Mutating a nanobody against a Sulfitobacter DUF1127 protein

The surface this nanobody covered on its target, the DUF1127 domain-containing protein from Sulfitobacter sp. SK012, was made of helices and adjoining loops. It offered several leucines, small alanine and threonine side chains, and a scattering of charged groups, mostly acidic.

Target sequence: MAYYNETASWTHSISSRAAAFFDAISLRYRQNRAYNTTLNELAVLNSRELSDLGLHRSELRNVASEAAAKVK

Starting nanobody: QVQLQESGGGLVQAGGSLRLSCTTSGLTSSIKSMSWFRQAPGEEREFVGAIYTSSGSTDYADSVKGRFTISRDNAKNTFYLQMNSLKTEDTAVYYCAASILSFLPRTRLFKYWGQGTQVTVSS

Backbone model:
Amino acid sequence: MAYYNETASWTHSISSRAAAFFDAISLRYRQNRAYNTTLNELAVLNSRELSDLGLHRSELRNVASEAAAKVK
Amino acid sequence: QVQLQESGGGLVQAGGSLRLSCTTSGLTSSIKSMSWFRQAPGEEREFVGAIYTSSGSTDYADSVKGRFTISRDNAKNTFYLQMNSLKTEDTAVYYCAASILSFLPRTRLFKYWGQGTQVTVSS
């Protein structure tokens, strides 16, 4: 009966899409947390401390974005 | 300043296990993450894994995931790399590195490095 096959396919497709949606939200949250944490940790450093890390203050958002992008 | 010293390297047969240690000293309260890197002759340093000190979360390179485990002992200021199911391609000098950042985008942001310990996996 086609109903049984469609019901199994339909429920699998919906649960897959729901899991993917929550995974995307969870990922966005972890990436935002990585961005803000990195930015805050770098922002408290003075110019000498940043230079010791090979950084200029103008790079901090880029560095924080790189950290966020690596979060899975 | 933070000082790092690796130990526990050696010769081991493929399929075997080995535990590396990284002892930290100096301004250790400033360390937000510890990472293990490795370098085979003629290769660039390769990320192996990291542990984040405040959360205890770990992260691993795909090539070692499921075989290697990073842990720490706060009482001894020591981080460990437990290496199981070793393969000949795991042969390298292993380095520990420390950072003041909780999330790190670039290898060269690890300012503090150990001297390295040799791991050799024979077939």
């Amino acid at each position: 009966m086609a109903y049984y096959n469609e019901t199994a396919s339909w429920t699998h497709s919906i649960s897959s899409r729901a899991a993917a949606f929550f995974d995307a939200i969870s990922l966005r949250y972890r990436q935002n947390r990585a961005y803000n944490t990195t930015l805050n940790e770098l922002a408290v450093l003075n110019s000498r401390e940043l230079s010791d890390l090979g950084l200029h203050r103008s790079e901090l958002r880029n560095v924080a974005s790189e950290a966020a992008a690596k979060v899975k | 300043q933070v000082q790092l010293q690796e130990s526990g390297g050696g010769l081991v047969q493929a399929g075997g296990s080995l535990r590396l240690s990284c002892t930290t000293s100096g301004l250790t309260s400033s360390i937000k993450s510890m990472s293990w890197f490795r370098q085979a002759p003629g290769e660039e340093r390769e990320f192996v894994g990291a542990i984040y000190t405040s959360s205890g979360s770990t992260d691993y390179a795909d090539s070692v995931k499921g075989r290697f485990t990073i842990s720490r002992d706060n009482a001894k200021n020591t981080f460990y790399l437990q290496m199981n199911s070793l393969k000949t391609e795991d042969t390298a000098v292993y380095y520990c590195a420390a950072s003041i950042l909780s999330f790190l985008p670039r290898t060269r942001l690890f300012k503090y490095w150990g001297q390295g310990t040799q791991v050799t996996v024979s077939s």

All structures and binding effects described here were predicted by computer, and none was measured in an experiment. Residues are numbered sequentially along each chain rather than by an antibody scheme.

At the start, nanobody CDR3 residues between Ile100 and Lys111 made nearly all the contacts, while Lys32 in CDR1 formed a salt bridge with target Glu41. Each variant was made by mutating the nanobody of the best design so far, and was compared with that design.

1. Ser102 to Tyr and Phe103 to Leu changed neighbors in CDR3. The serine had hydrogen bonded to target Glu41 through both backbone and side chain, and the phenylalanine had rested on target Ala34 and Thr37. The variant was predicted to bind far worse. It had no reliable pose, and the two effects could not be separated.

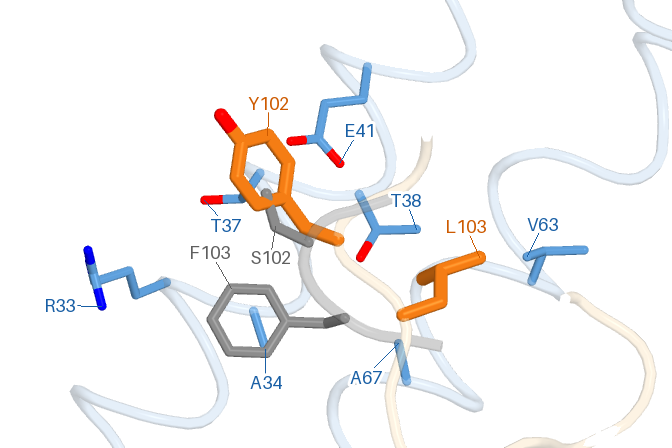
Ser102 to Tyr and Phe103 to Leu are laid onto the earlier pose near target Ala34, Thr37 and Glu41, with old side chains gray, new ones orange and target residues blue. Dashes in these pictures mark polar contacts in a single prediction; the text goes by what most predictions agree on, which may be fewer bonds.

2. Ser102 to Lys, alone, replaced the side chain bonded to target Glu41. The modelled interaction got much weaker, with no convincing placement on the target. Lysine might seem a natural partner for glutamate, but it was probably too long for a site suited to a short hydroxyl side chain.

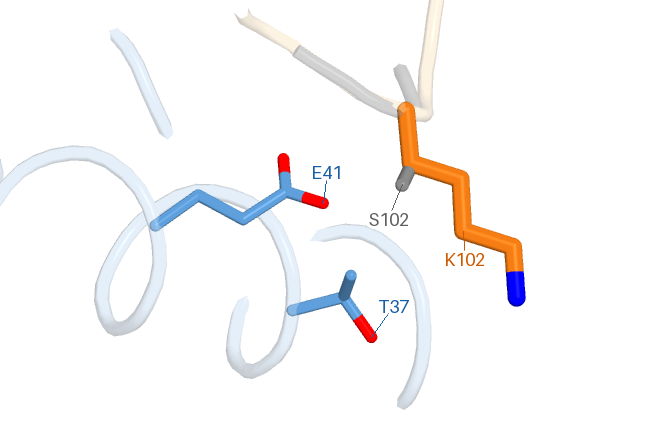
Ser102 to Lys is shown beside target Thr37 and Glu41.

3. Phe103 to Leu, over target Ala34 and Thr37, was paired with Pro105 to His. The proline had touched target Val63 and Ala67 and made a backbone hydrogen bond to Lys70. The modelled interface deteriorated sharply, leaving no dependable structure to show which mutation mattered.

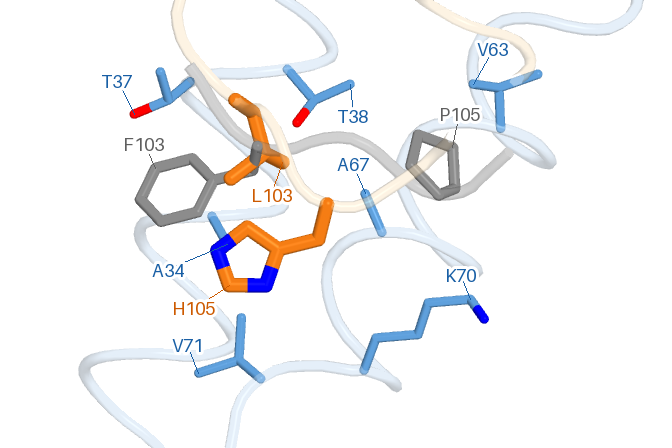
Phe103 to Leu and Pro105 to His appear with target Ala34, Thr37, Val63, Ala67 and Lys70.

4. Tyr52 to Arg altered a CDR2 residue with no consistent target contact. It was predicted to boost binding and was carried forward. The arginine found no partner either, but nanobody Ile100 gained packing against target Leu53, and nanobody Arg106 against target Glu66, while the Lys32 salt bridge disappeared. Extra positive charge may have suited the acidic surface, though the contacts did not establish this.

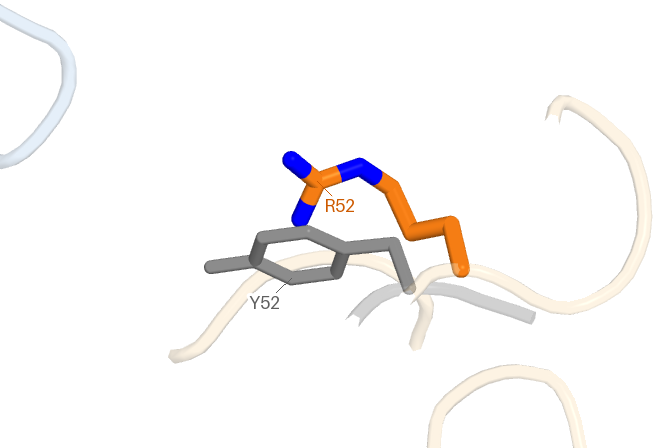
Tyr52 to Arg is shown with no target residue near enough to draw.

5. Ser33 to Thr, at a CDR1 position off the interface, came with Pro105 to Val, where proline had met target Val63, Ala67 and Lys70. The modelled interface improved, and both mutations were kept. Val105 lay against target Val63, Glu66 and Ala67 without the backbone bond to Lys70, Thr33 made no lasting contact, and the Lys32 salt bridge returned. Either the new packing or a shift in CDR1 could have helped.

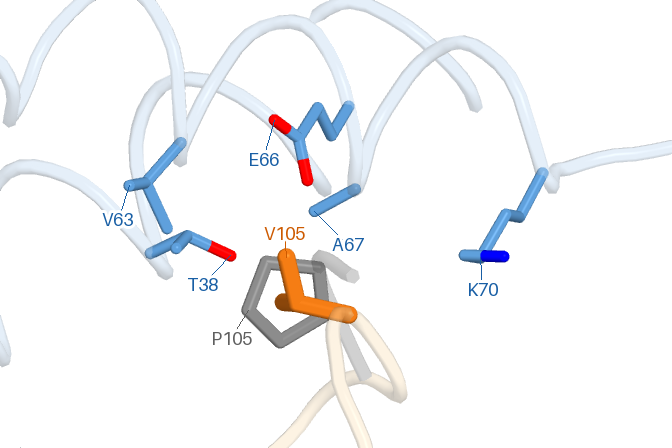
Pro105 to Val is shown among target Val63, Glu66, Ala67 and Lys70.

6. Thr53 to Trp enlarged a CDR2 residue that had no regular partner. Predicted binding stayed about the same, and the mutation was not kept. The tryptophan did not engage the target. Nanobody Leu104 gained contact with target Lys70 and Lys32 lost its salt bridge, changes that perhaps offset each other.

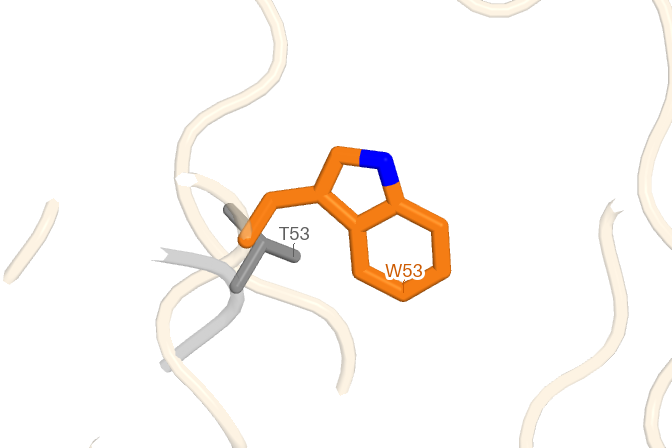
Thr53 to Trp is shown with no target residue within drawing range.

7. Leu101 to Asn and Ser102 to Lys replaced the CDR3 residues that met target Leu42 and Glu41, respectively. Together they were predicted to diminish binding greatly, and no trustworthy pose emerged. The lysine had already been damaging alone, so this said little about the asparagine.

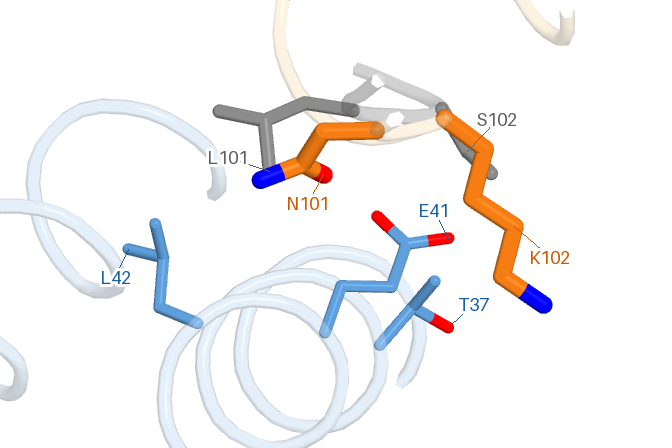
Leu101 to Asn and Ser102 to Lys are overlaid on the earlier pose beside target Thr37, Glu41 and Leu42.

8. Leu101 to His changed only the residue lying against target Leu42. The modelled interaction became far weaker, and the binding geometry was uncertain. A polar, flat ring was probably a poor substitute for an aliphatic side chain among the target's leucines.

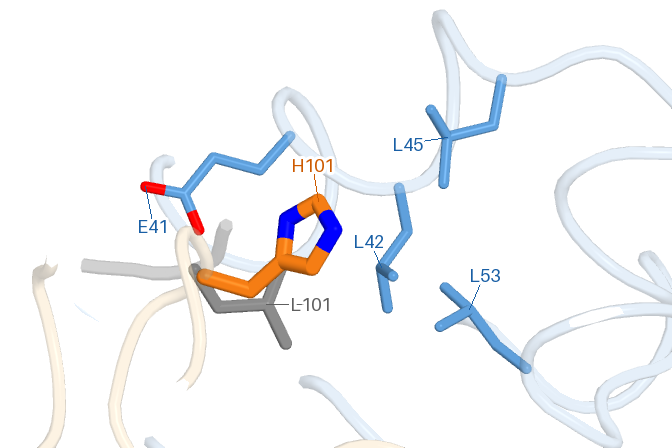
Leu101 to His appears with target Glu41, Leu42, Leu45 and Leu53.

9. Phe103 to Leu, now alone, removed the ring that covered target Ala34 and Thr37. This variant was far inferior by the score and could not be placed reliably. Hydrophobicity was apparently not enough here, and leucine's branched shape may have fitted badly against the helix.

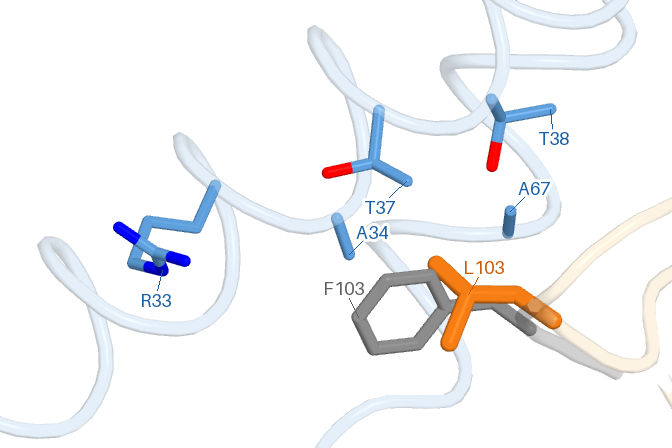
Phe103 to Leu is shown near target Ala34, Thr37 and Thr38.

10. Ser102 to Lys and Phe103 to Ile altered the pair facing target Glu41, Ala34 and Thr37. Much worse binding was predicted, again without a settled pose. The lysine could account for that, leaving isoleucine's effect unknown.

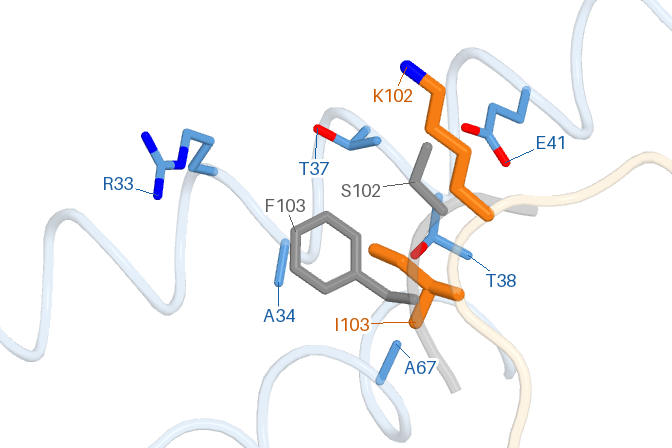
Ser102 to Lys and Phe103 to Ile appear beside target Ala34, Thr37 and Glu41.

11. Val105 to Pro restored the original residue where valine had touched target Val63, Glu66 and Ala67. The modelled interaction was essentially unchanged, so valine stayed. Proline contacted target Glu66, Ala67 and Lys70 and regained the backbone bond to Lys70. Both compact residues seemed to fit, suggesting that valine alone did not explain the gain in variant 5.

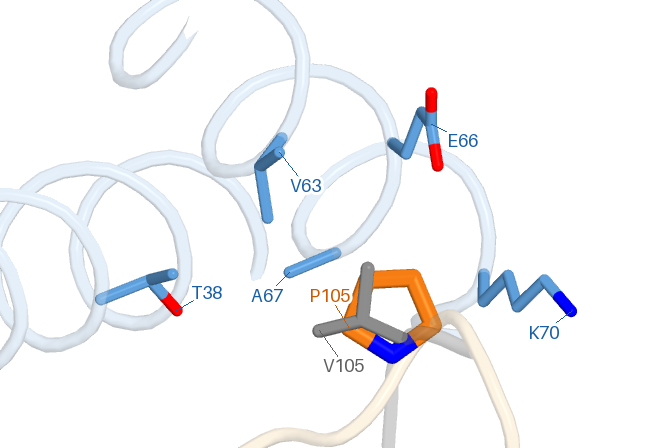
Val105 to Pro is shown with target Val63, Glu66, Ala67 and Lys70.

12. Ile100 to Val and Leu101 to Ser shortened the side chains resting on target Leu45 and Leu42, respectively. The modelled interface deteriorated severely, and no clear arrangement was found. Lost hydrophobic packing was a likely cause, although neither mutation was tried alone.

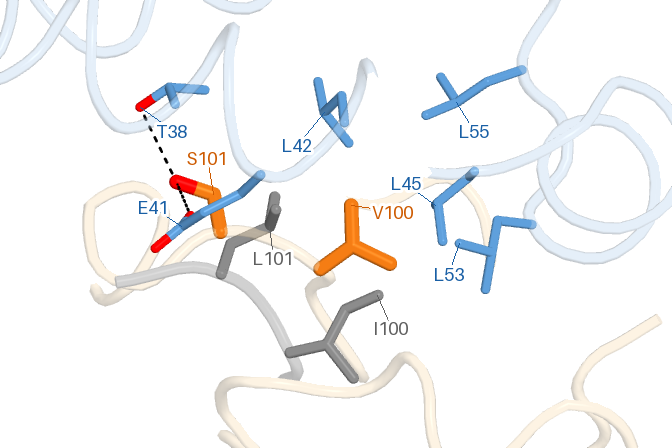
Ile100 to Val and Leu101 to Ser appear near target Leu42, Leu45, Leu53 and Leu55.

13. Ser102 to Thr, at the hydrogen bonds to target Glu41, was combined with Leu104 to Pro, where leucine had only grazed target Ala67 and Lys70. The variant was predicted to bind better and became the best design so far. Thr102 kept the Glu41 bonds and added contact with target Thr37, while nanobody Val105 gained packing against target Lys70. Pro104 had no persistent contact, but proline restricts the backbone and may have steadied the loop.

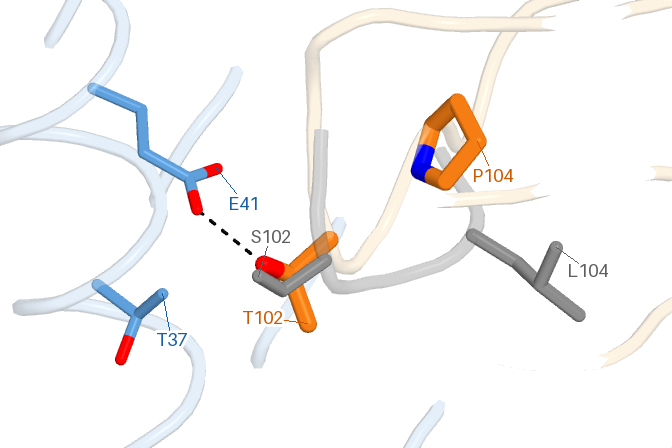
Ser102 to Thr and Leu104 to Pro are shown with target Thr37 and Glu41.

14. Asp59 to Ser changed a CDR2 residue off the interface, and Arg108 to Asp changed a CDR3 residue lying along target Leu53 and Gly54. The modelled interaction got weaker. Asp108 only brushed Leu53, and nanobody Arg106 lost a salt bridge with target Glu59. A short, negative side chain plausibly suited this acidic target less well, though the other mutation may have contributed.

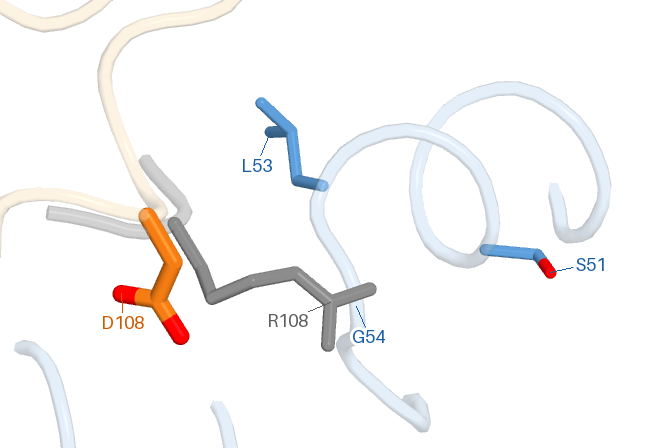
Arg108 to Asp is shown beside target Ser51, Leu53 and Gly54.

15. Leu101 to Gln, against target Leu42, came with Val105 to Ile. Valine had by then been touching target Glu66, Ala67 and Lys70, with a backbone bond to Lys70. Predicted binding fell steeply. Both new residues kept those neighbors, but the backbone bond vanished and nanobody Leu109 moved from target Leu55 to Leu53. Placing a polar amide against leucine was probably costly, although isoleucine's share was not isolated.

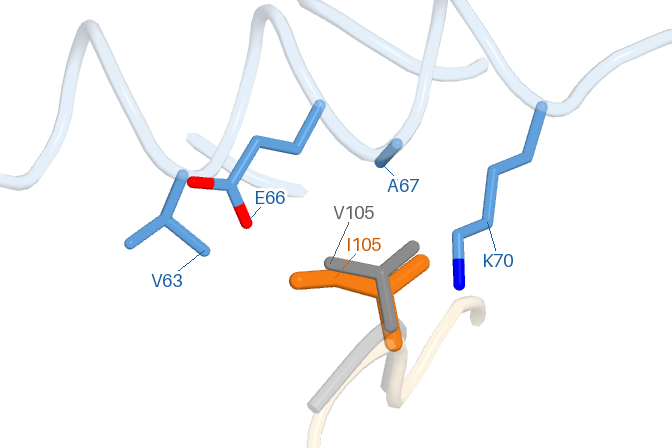
Val105 to Ile appears among target Val63, Glu66, Ala67 and Lys70.

16. Thr102 to Ser removed a methyl group from the residue touching target Thr37 and bonded to Glu41. The two designs were comparable by the score, and threonine was retained. Serine lost the Thr37 contact but preserved the hydrogen bonds. This pointed to Pro104 as the likelier source of the gain in variant 13.

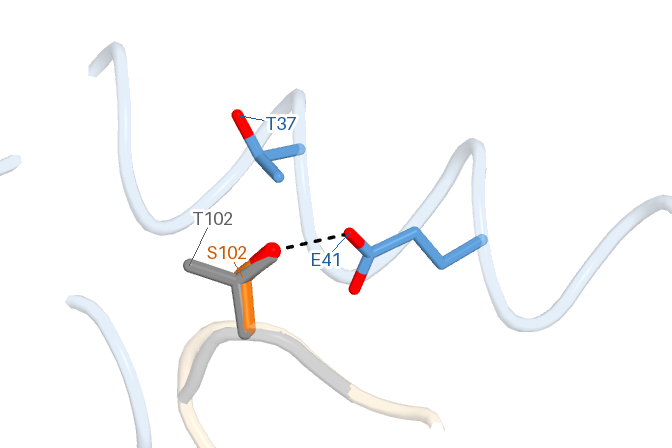
Thr102 to Ser is shown next to target Thr37 and Glu41.

17. Arg108 to Tyr put a ring where arginine had covered target Leu53 and Gly54. It was predicted to diminish binding sharply. The tyrosine met target Leu55 instead, and nanobody Arg106 again lost its bridge to target Glu59. Since both variants lacking Arg108 lost that bridge, the arginine may have helped position this stretch of CDR3.

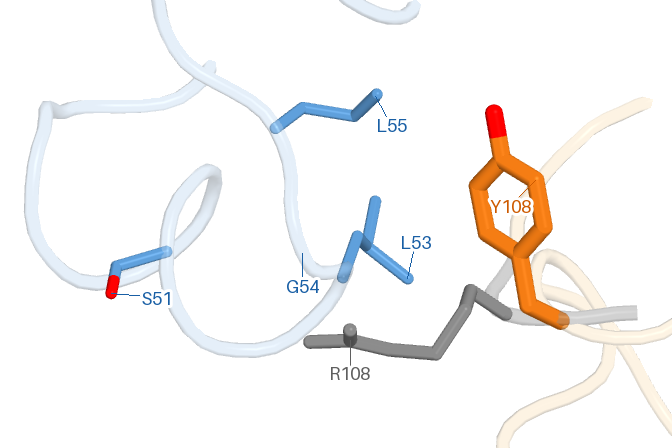
Arg108 to Tyr appears with target Ser51, Leu53, Gly54 and Leu55.

18. Leu101 to Trp and Leu109 to Ser replaced the leucines facing target Leu42 and Leu55, respectively. The modelled interface got far worse. Tryptophan reached target Glu41, Leu42, Leu45 and Leu53, but Ser109 only skimmed Leu53. Nanobody Ile100 also lost target Leu45, and Arg106 lost its Glu59 bridge. The large ring may have displaced its neighbors while serine left a hydrophobic patch uncovered.

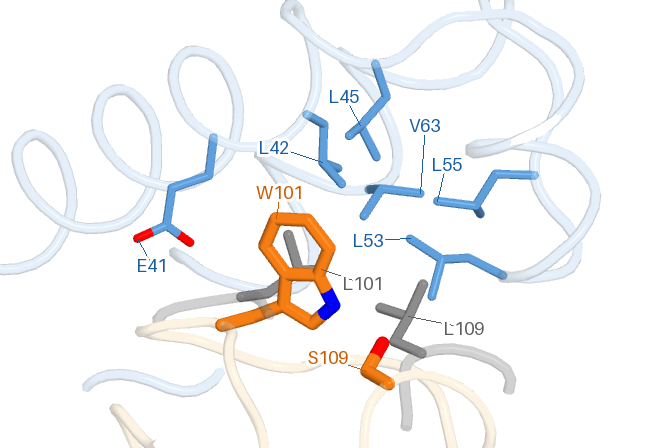
Leu101 to Trp and Leu109 to Ser are shown among target Leu42, Leu45, Leu53 and Leu55.

19. Phe103 to Asn exchanged the ring on target Ala34 and Thr37 for a small amide. Predicted binding was about level, and phenylalanine stayed. Asparagine made only glancing contact with target Ala34, Thr37, Thr38 and Ala67, so the ring appeared dispensable here. The contacts did not explain why leucine had fared so much worse, though it had been tried before Thr102 and Pro104 were introduced.

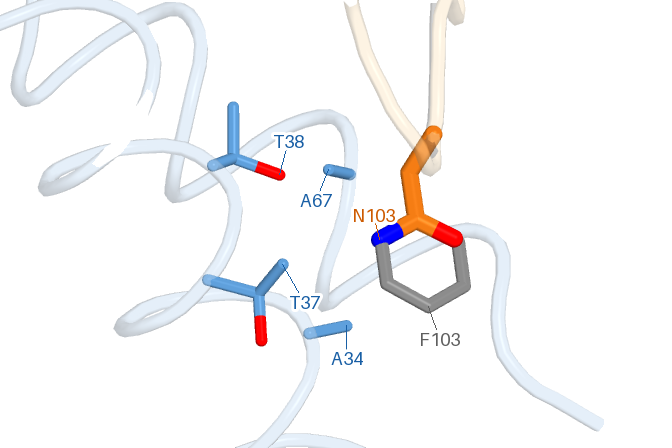
Phe103 to Asn is shown near target Ala34, Thr37, Thr38 and Ala67.

The best design overall was variant 13, carrying Ser33 to Thr, Tyr52 to Arg, Ser102 to Thr, Leu104 to Pro and Pro105 to Val. It was predicted to bind far better than the starting nanobody, with a confidently modelled interface.

Final nanobody: QVQLQESGGGLVQAGGSLRLSCTTSGLTSSIKTMSWFRQAPGEEREFVGAIRTSSGSTDYADSVKGRFTISRDNAKNTFYLQMNSLKTEDTAVYYCAASILTFPVRTRLFKYWGQGTQVTVSS

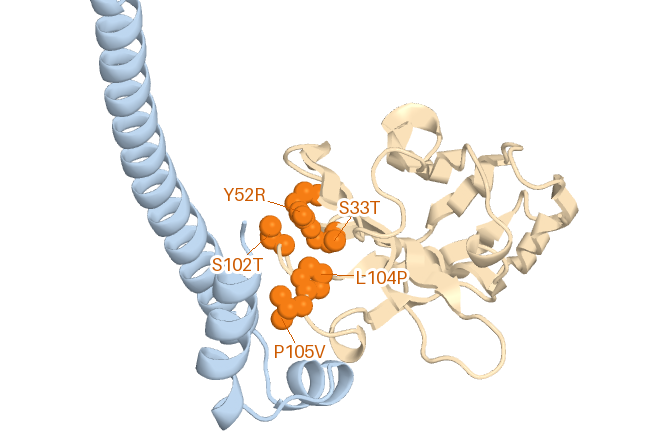
The whole final complex shows the target in pale blue and the nanobody in pale orange, with side chains that differ from the start as orange spheres.

The predictions favored a CDR3 that matched the target's leucines with aliphatic side chains: Ile100 on Leu45, Leu101 on Leu42 and Leu109 on Leu55. They also favored serine or threonine at nanobody position 102 to bond with target Glu41, compact valine or proline at 105, and probably proline at 104. Position 103 accepted phenylalanine or, in the final loop, asparagine. Around this core, nanobody Lys32 paired with target Glu41, Arg106 with target Glu59 and Glu66, and Lys111 with target Asp52, while Arg108 covered target Leu53 and Gly54. Nanobody Arg52 helped without a direct partner. Framework Lys65 remained near target Lys72, a like-charge pairing that no variant tested.

The changes to avoid, according to the predictions, were lysine at 102, leucine at 103 and the loss of Arg108. Every variant with a polar or bulky replacement for Leu101 was also predicted to bind far worse, although only histidine was tested alone.